# Mutations at the interface between a minibinder and zebrafish IGFBP-2A

The target was the N-terminal domain of insulin-like growth factor-binding protein 2-A from Danio rerio: MVFRCPSCTAERQAACPMLTETCGEIVREPGCGCCPVCARQEGEQCGVYTPRCSSGLRCYPKPDSELPLELLVQGLGRCGRK

The starting design was a minibinder of 66 residues: QKEFEKLKDVKDVRFDKKEKELIFRDKNGRIIVLDVKDLGPVSEIYLDKTLIIVLFDSGPILIFEN

Co-folded model of the target and the binder:
């Protein structure tokens, strides 16, 4: 089985909406998209399908959850220092 | 977005940057290797008893049932 995303060609990147807000850090959208989005900052909600946490941070689920990684799939993590 | 491979009782997952492979090790020492060179560098790996989640720097996401 081969996991493959389409290449981020200049044409695909040109179709991206411009970021209209000031970001602390710009990252690529999750999945196979090619567009810039703002990284999530410390304390902000995050998960598998949200923008990544900023450099030096990791998305953490609640530590006492029965199924902590399911919380990340649901977008219920928080960005925290590693 | 991707077909999930079935893995069972995985205890360790690591990314080999040189070979650009994910390496899974189960409780019995069995090794499973997945070539991920087309997905770029790995950003984060999460592992618990039910899921394995691999996030790539450029955006791709792999989720495996464990």

The site on the target comprised the N-terminal segment from M1 to C5, a loop from P30 to G33, the loop residues V48, Y49 and R52, and the strand residues R28, R58 and C59. It extended through L67 to a helix bearing P68, L69, E70, L72 and V73, and so offered hydrophobic side chains, arginines and exposed backbone. Each variant was made from the best design so far, called the template, and compared with it. All structures and effects on binding described here came from computation rather than experiment.

## I31E, V33I, K49S and D57Y

The predicted affinity conferred by I31E, V33I, K49S and D57Y slightly exceeded that of the starting design, and this variant became the template. Binder positions 31, 33 and 49 made no lasting contact with the target before or after. At loop position 57, the aspartate had also been free, whereas the tyrosine lay against target R52. An aromatic ring can stack on an arginine, which may explain the gain, although the mutations were not tested separately.

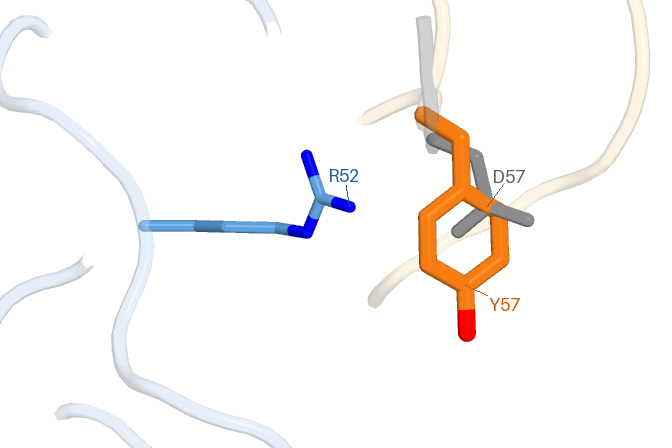
D57Y beside target R52, with the old side chain in gray, the new one in orange and the target in blue. These views use one predicted model apiece and draw its polar contacts as dashes; the text goes by what most predictions agree on, which may be fewer bonds.

## Y46L

The binder with Y46L was predicted to underperform the template by a wide margin and was discarded. Y46, on the binder's fifth strand, had rested against target R58, L69 and L72 and hydrogen-bonded to the backbone of target C59. With leucine, the binder could not be placed reliably. Leucine is hydrophobic but has neither ring nor hydroxyl, so it probably could not serve both the nonpolar and polar parts of this site.

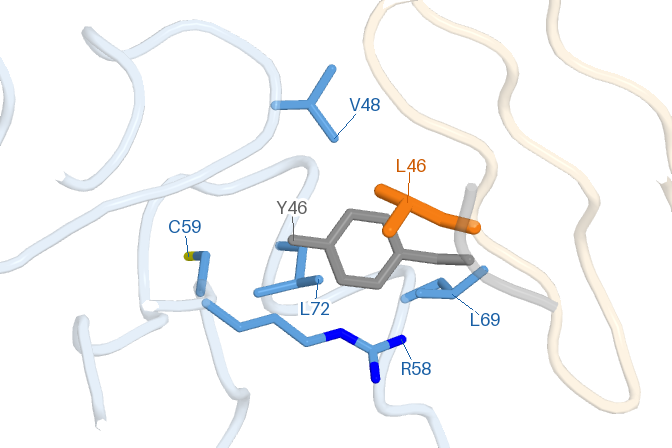
Y46L with target V48, R58, C59, L69 and L72.

## I61V

In the prediction, I61V probably left the binder holding the target just as tightly, and the template was kept. I61, on the binder's seventh strand, had touched target V48 and Y49, while the shorter valine reached only V48. Elsewhere, binder Q1 gained a hydrogen bond to the backbone of target G31, and binder K2 one to target Y49. These may have offset the lost packing.

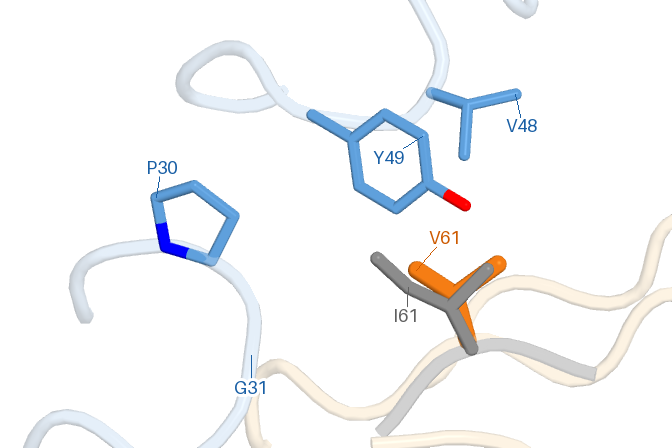
I61V with target P30, G31, V48 and Y49.

## G59T

With G59T, predicted binding weakened sharply, and the mutation was dropped. The binder's loop glycine had formed a backbone-to-backbone hydrogen bond with target G31. Threonine instead met target C5, while binder K2 gained contact with target Y49 and binder D38 with target V2. A branched side chain may have crowded the loop and shifted how the binder sat.

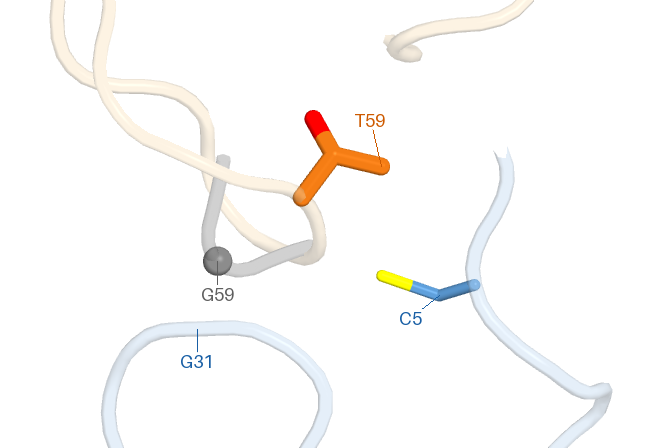
G59T with target C5 and G31, the old binder superimposed on the new pose.

## Y46I

The Y46I variant was expected to bind far less avidly than the template and was set aside. No dependable bound arrangement emerged to replace the tyrosine's contacts with target R58, C59, L69 and L72. Isoleucine generally suits a strand, so the loss more likely reflected the missing reach and hydrogen bond of tyrosine.

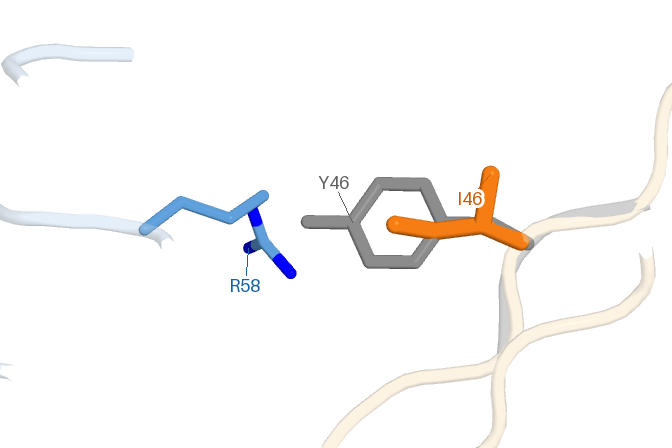
Y46I with target R58, the old binder superimposed on the new pose.

## G59Y

The binder was altered by G59Y. Its modelled grip was thereby greatly loosened, and glycine was retained. The template's backbone had bonded to target G31 here, but the variant's position on the target was uncertain. Since both a small and a large side chain fared badly, the loop may have needed the compactness of glycine or its unusual backbone angles.

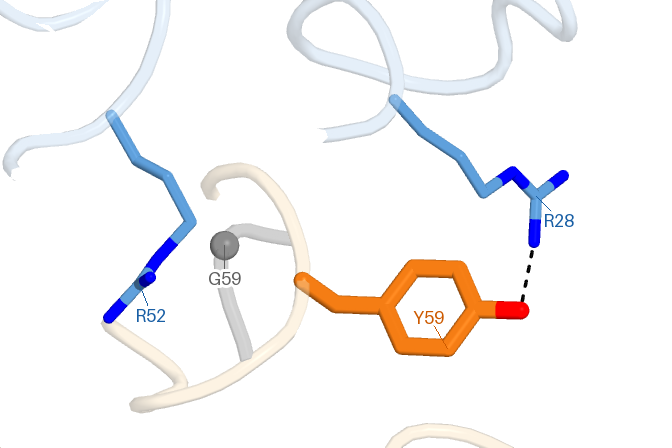
G59Y with target R28 and R52, the old binder superimposed on the new pose.

## S43W, Y46V, L47M and L62W

The computed affinity conferred by S43W, Y46V, L47M and L62W trailed far behind that of the template, and none was kept. Binder S43 had only grazed target R52, binder L47 had grazed target L69, and binder L62 had no stable partner in this template. The variant yielded no trustworthy complex. Removing Y46 was the likeliest cause, given the single mutations there, though the other changes may have contributed.

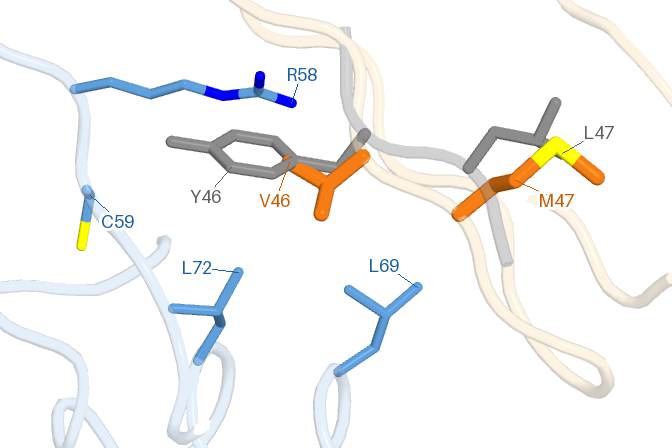
Y46V and L47M with target R58, C59, L69 and L72.

## D48F

The binder with D48F fell far short of the template in predicted binding and was rejected. The loop aspartate had lain against target L69, and with phenylalanine the binder found no well-defined placement. The contacts did not explain this, since an aromatic ring would ordinarily suit a leucine neighbour. The ring may have been too large, or aspartate may have supported the shape of the loop.

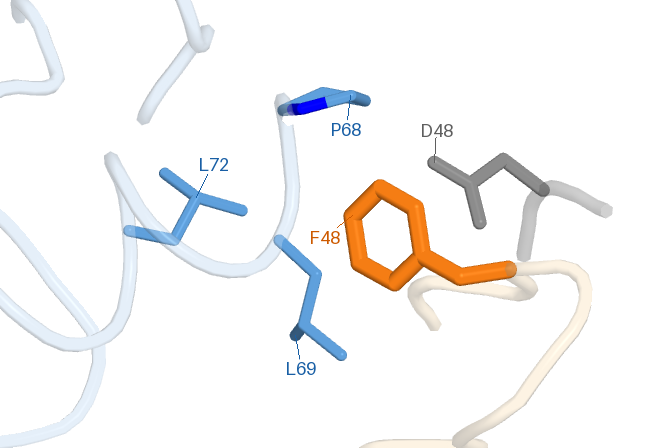
D48F with target P68, L69 and L72.

## K2F

K2F probably left the binder holding the target more tightly, according to the prediction, and the variant became the template. The lysine on the binder's first strand had no persistent partner, whereas phenylalanine packed against target Y49. Exchanging a flexible, charged side chain for a ring plausibly buried more of the target's aromatic surface.

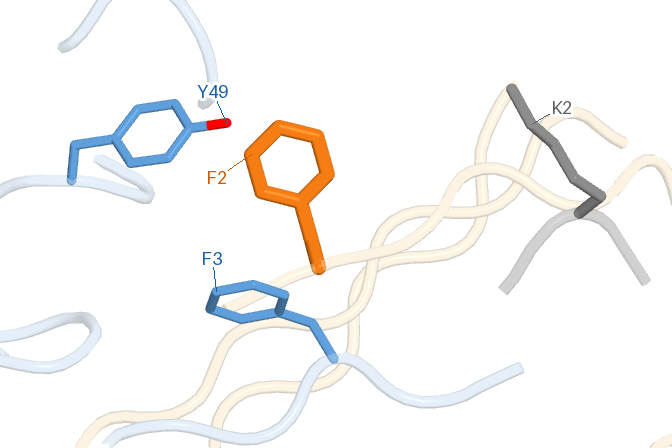
K2F with target F3 and Y49, the old binder superimposed on the new pose.

## E44D

With E44D, computed binding improved, and the mutation was carried forward. Glutamate on the binder's fifth strand had formed salt bridges with target R58 and K82, and aspartate kept only that with R58. Binder S58, P60 and I61 gained packing against target R28, C5 and P30, respectively, so the shorter acid may have let the binder settle more favourably. The hydrogen bond between binder G59 and target G31 disappeared, suggesting that this bond alone had not accounted for the preference for glycine.

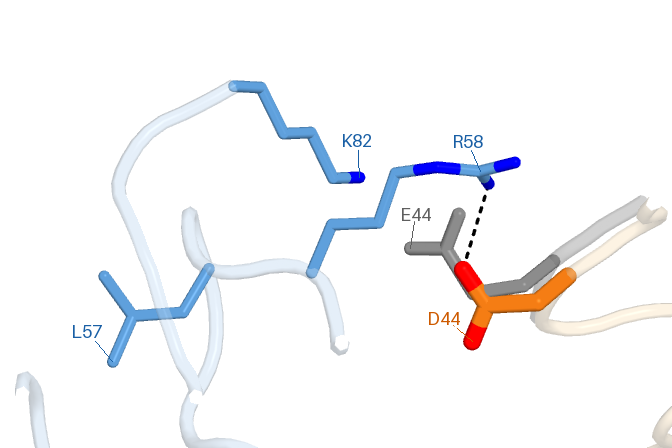
E44D with target L57, R58 and K82.

## D38G

The D38G variant was expected to bind about as well as the template and was not adopted. Both aspartate and glycine at this binder loop position only brushed target R4. Binder E3 and L34 replaced binder F2 and P60 against target F3, and binder K37 gained a backbone hydrogen bond to target R4. These exchanges apparently balanced out.

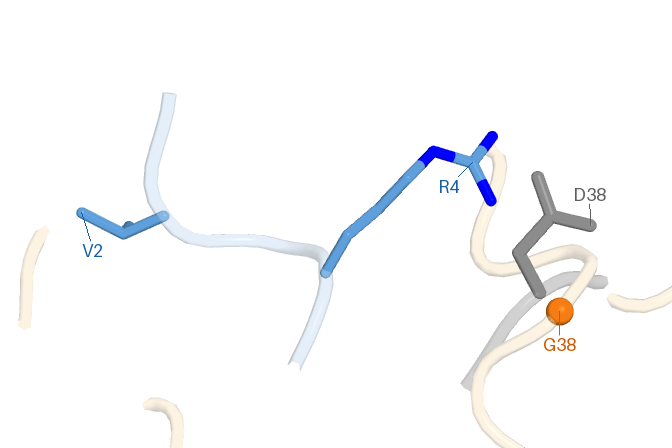
D38G with target V2 and R4.

## P60A

The binder was altered by P60A. Its predicted grip was thereby loosened, and proline stayed. The proline ring, in a binder loop, had nestled against target F3 and C5, whereas alanine scarcely reached target G31. Binder S58 also left target R28. New contacts from binder F2 to target V2 and R4, and from binder D35 to target R4, evidently did not compensate. Proline probably supplied both nonpolar surface and rigidity.

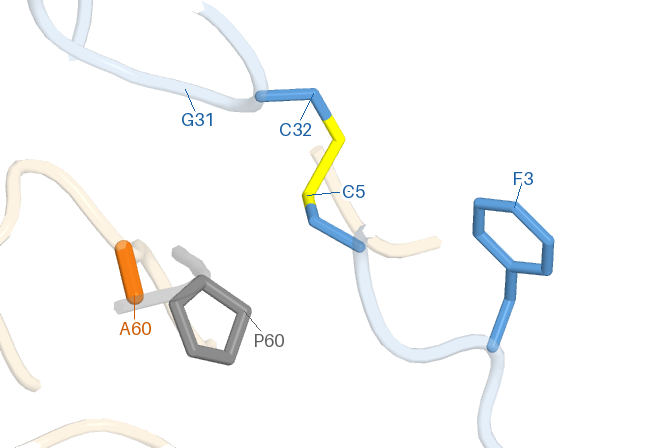
P60A with target F3, C5, G31 and C32.

## Y57K

The modelled affinity conferred by Y57K roughly equalled that of the template, which was retained. Lysine lay along target R52 as tyrosine had, despite their like charges, perhaps through its aliphatic stem. Among other shifts, binder S58 gained a hydrogen bond to target R28 and binder I61 lost contact with target P30. An aromatic ring therefore seemed dispensable at binder position 57.

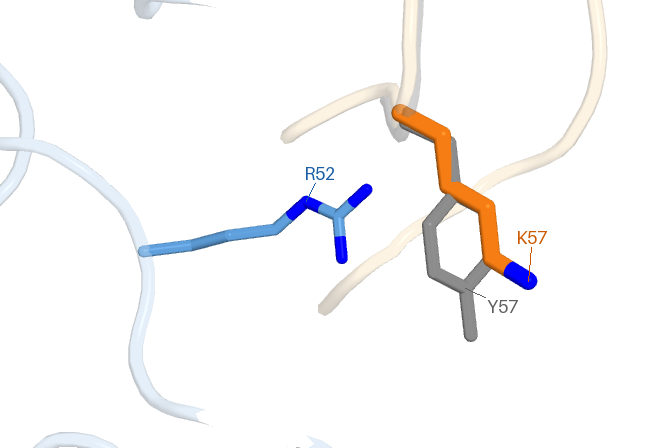
Y57K with target R52.

## K17E, D38G, Y46L and L47K

The binder with K17E, D38G, Y46L and L47K was predicted to underperform the template and was discarded. Binder position 17 made no steady contact, and positions 38 and 47 were marginal at most. Binder L46 kept only target L69 from the tyrosine's partners. The backbone hydrogen bond from binder I45 to target R58 also vanished, as did the packing of binder L51 against target E70. Y46L was the probable cause, although the contacts did not show why the penalty was smaller than for Y46L alone in an earlier template.

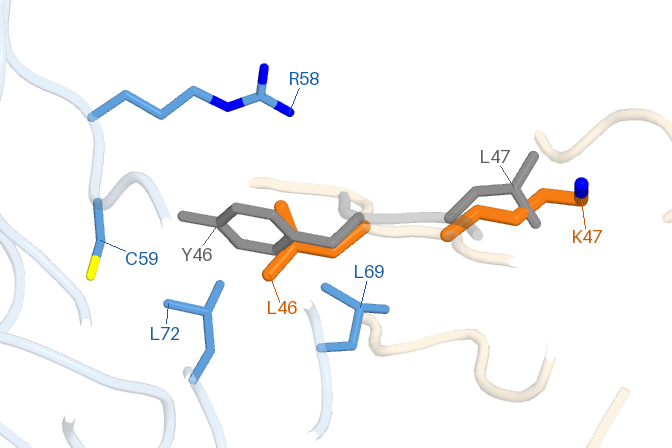
Y46L and L47K with target R58, C59, L69 and L72.

## L39Y

As modelled, L39Y probably left the binder holding the target slightly more tightly, and the variant became the template. The loop leucine had only skimmed target F3 and R4. Tyrosine packed against target F3 and hydrogen-bonded to its backbone, a pairing of nonpolar and polar contact that may explain the small gain. Binder F2 moved from target F3, where it had lain in the preceding template, back to target Y49, and binder Q1 met target C32.

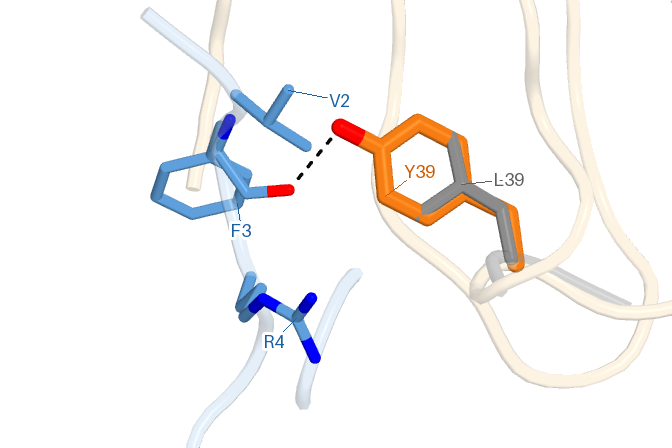
L39Y with target V2, F3 and R4.

## Y39K

With Y39K, predicted binding weakened severely, and tyrosine was kept. The tyrosine had engaged target F3, but the lysine variant could not be positioned with confidence. Leucine had served nearly as well with little contact, so lost contacts alone seemed an insufficient explanation. A positive charge may have been unwelcome near target F3 and R4, or the binder's loop may have needed a hydrophobic residue.

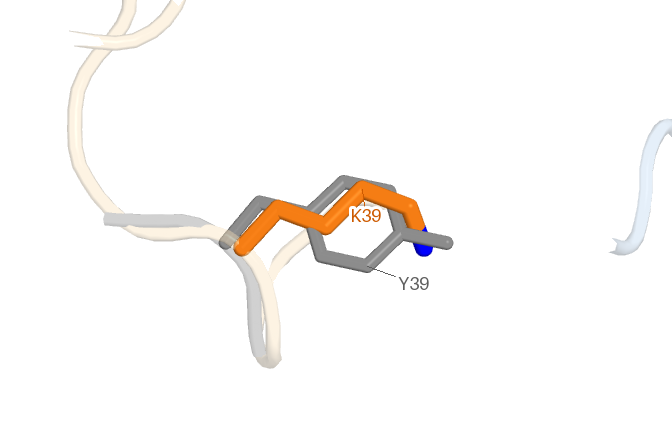
Y39K, with the old binder superimposed on the new pose and no target residue drawn.

## P60A in the template carrying Y39

The P60A variant of this template was expected to bind less avidly than its parent and was not retained. Packing against target F3 and C5 again gave way to a glancing contact with target G31. Binder Y39 lost its hydrogen bond to target F3, and binder Q1 and F2 parted from target C32 and Y49, respectively. Binder E3 and D38 gained contacts near the target's N-terminus, but the repeated result supported a role for proline itself.

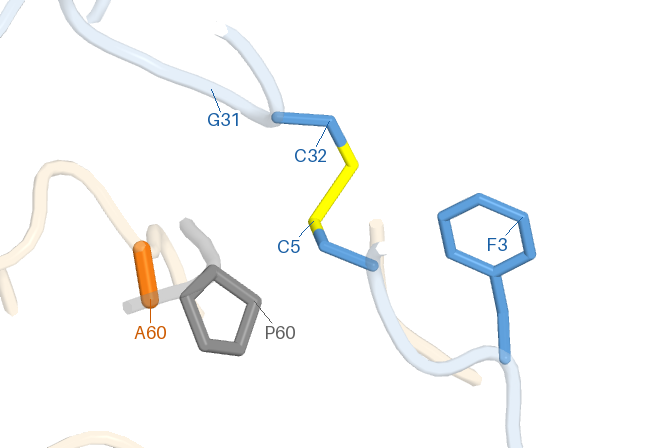
P60A in the Y39 template, with target F3, C5, G31 and C32.

## I45E, Y46S, S58D and P60Q

The binder was altered by I45E, Y46S, S58D and P60Q. Its computed grip was thereby much loosened, and the template stood. Binder I45 had bonded through its backbone to target R58, and binder S58 had lightly touched target R28. Acids near these arginines might have seemed complementary, but no credible complex emerged. The simultaneous removal of binder Y46 and P60, each costly to replace alone, probably obscured any effect of the acids.

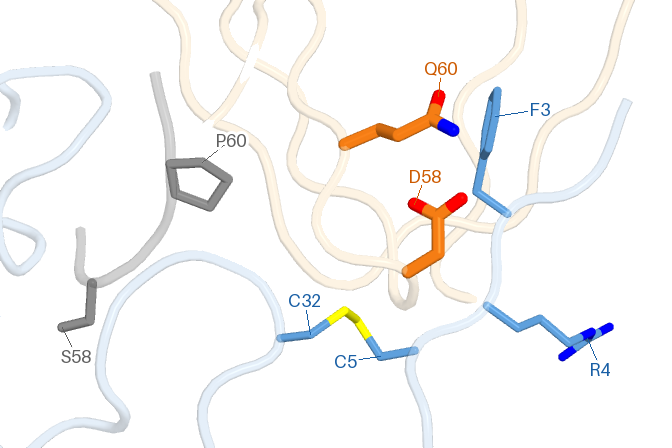
S58D and P60Q with target F3, R4, C5 and C32, the old binder superimposed on the new pose.

## The design with K2F, I31E, V33I, L39Y, E44D, K49S and D57Y

The best design overall was predicted to bind far better than the starting design: QFEFEKLKDVKDVRFDKKEKELIFRDKNGREIILDVKDYGPVSDIYLDSTLIIVLFYSGPILIFEN

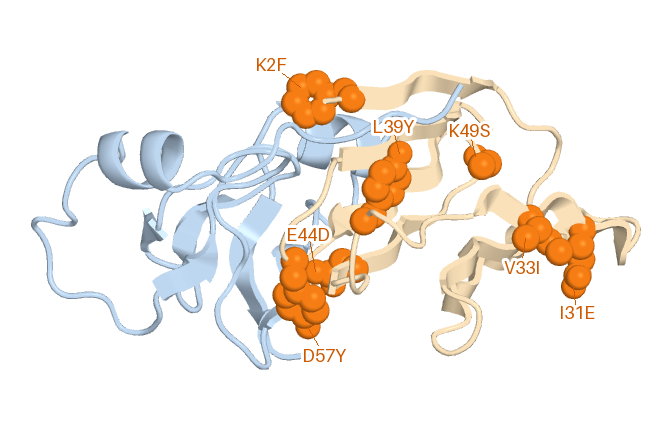
The final complex, with the target in pale blue, the binder in pale orange and the side chains that differ from the start as orange spheres.

The predictions favoured a binder anchored by Y46, which packed against target R58, L69 and L72 and bonded to the backbone of target C59. Beside it, target R58 was held by the backbone of binder I45 and by an acid at position 44, preferably aspartate. Binder D48, L51 and I53 covered target L69, although the latter two were never varied.

Across the rest of the site, the predictions favoured rings: binder F2 against target Y49 or F3, binder P60 against target F3 and C5, and, by a slight margin, binder Y39 against target F3. Binder position 59 did best as glycine. There was more latitude at binder positions 38, 57 and 61, which accepted glycine, lysine and valine, respectively. The changes to avoid in the binder, on these predictions, were smaller nonaromatic residues at 46, added bulk at 59, phenylalanine at 48, lysine at 39 and the loss of proline at 60.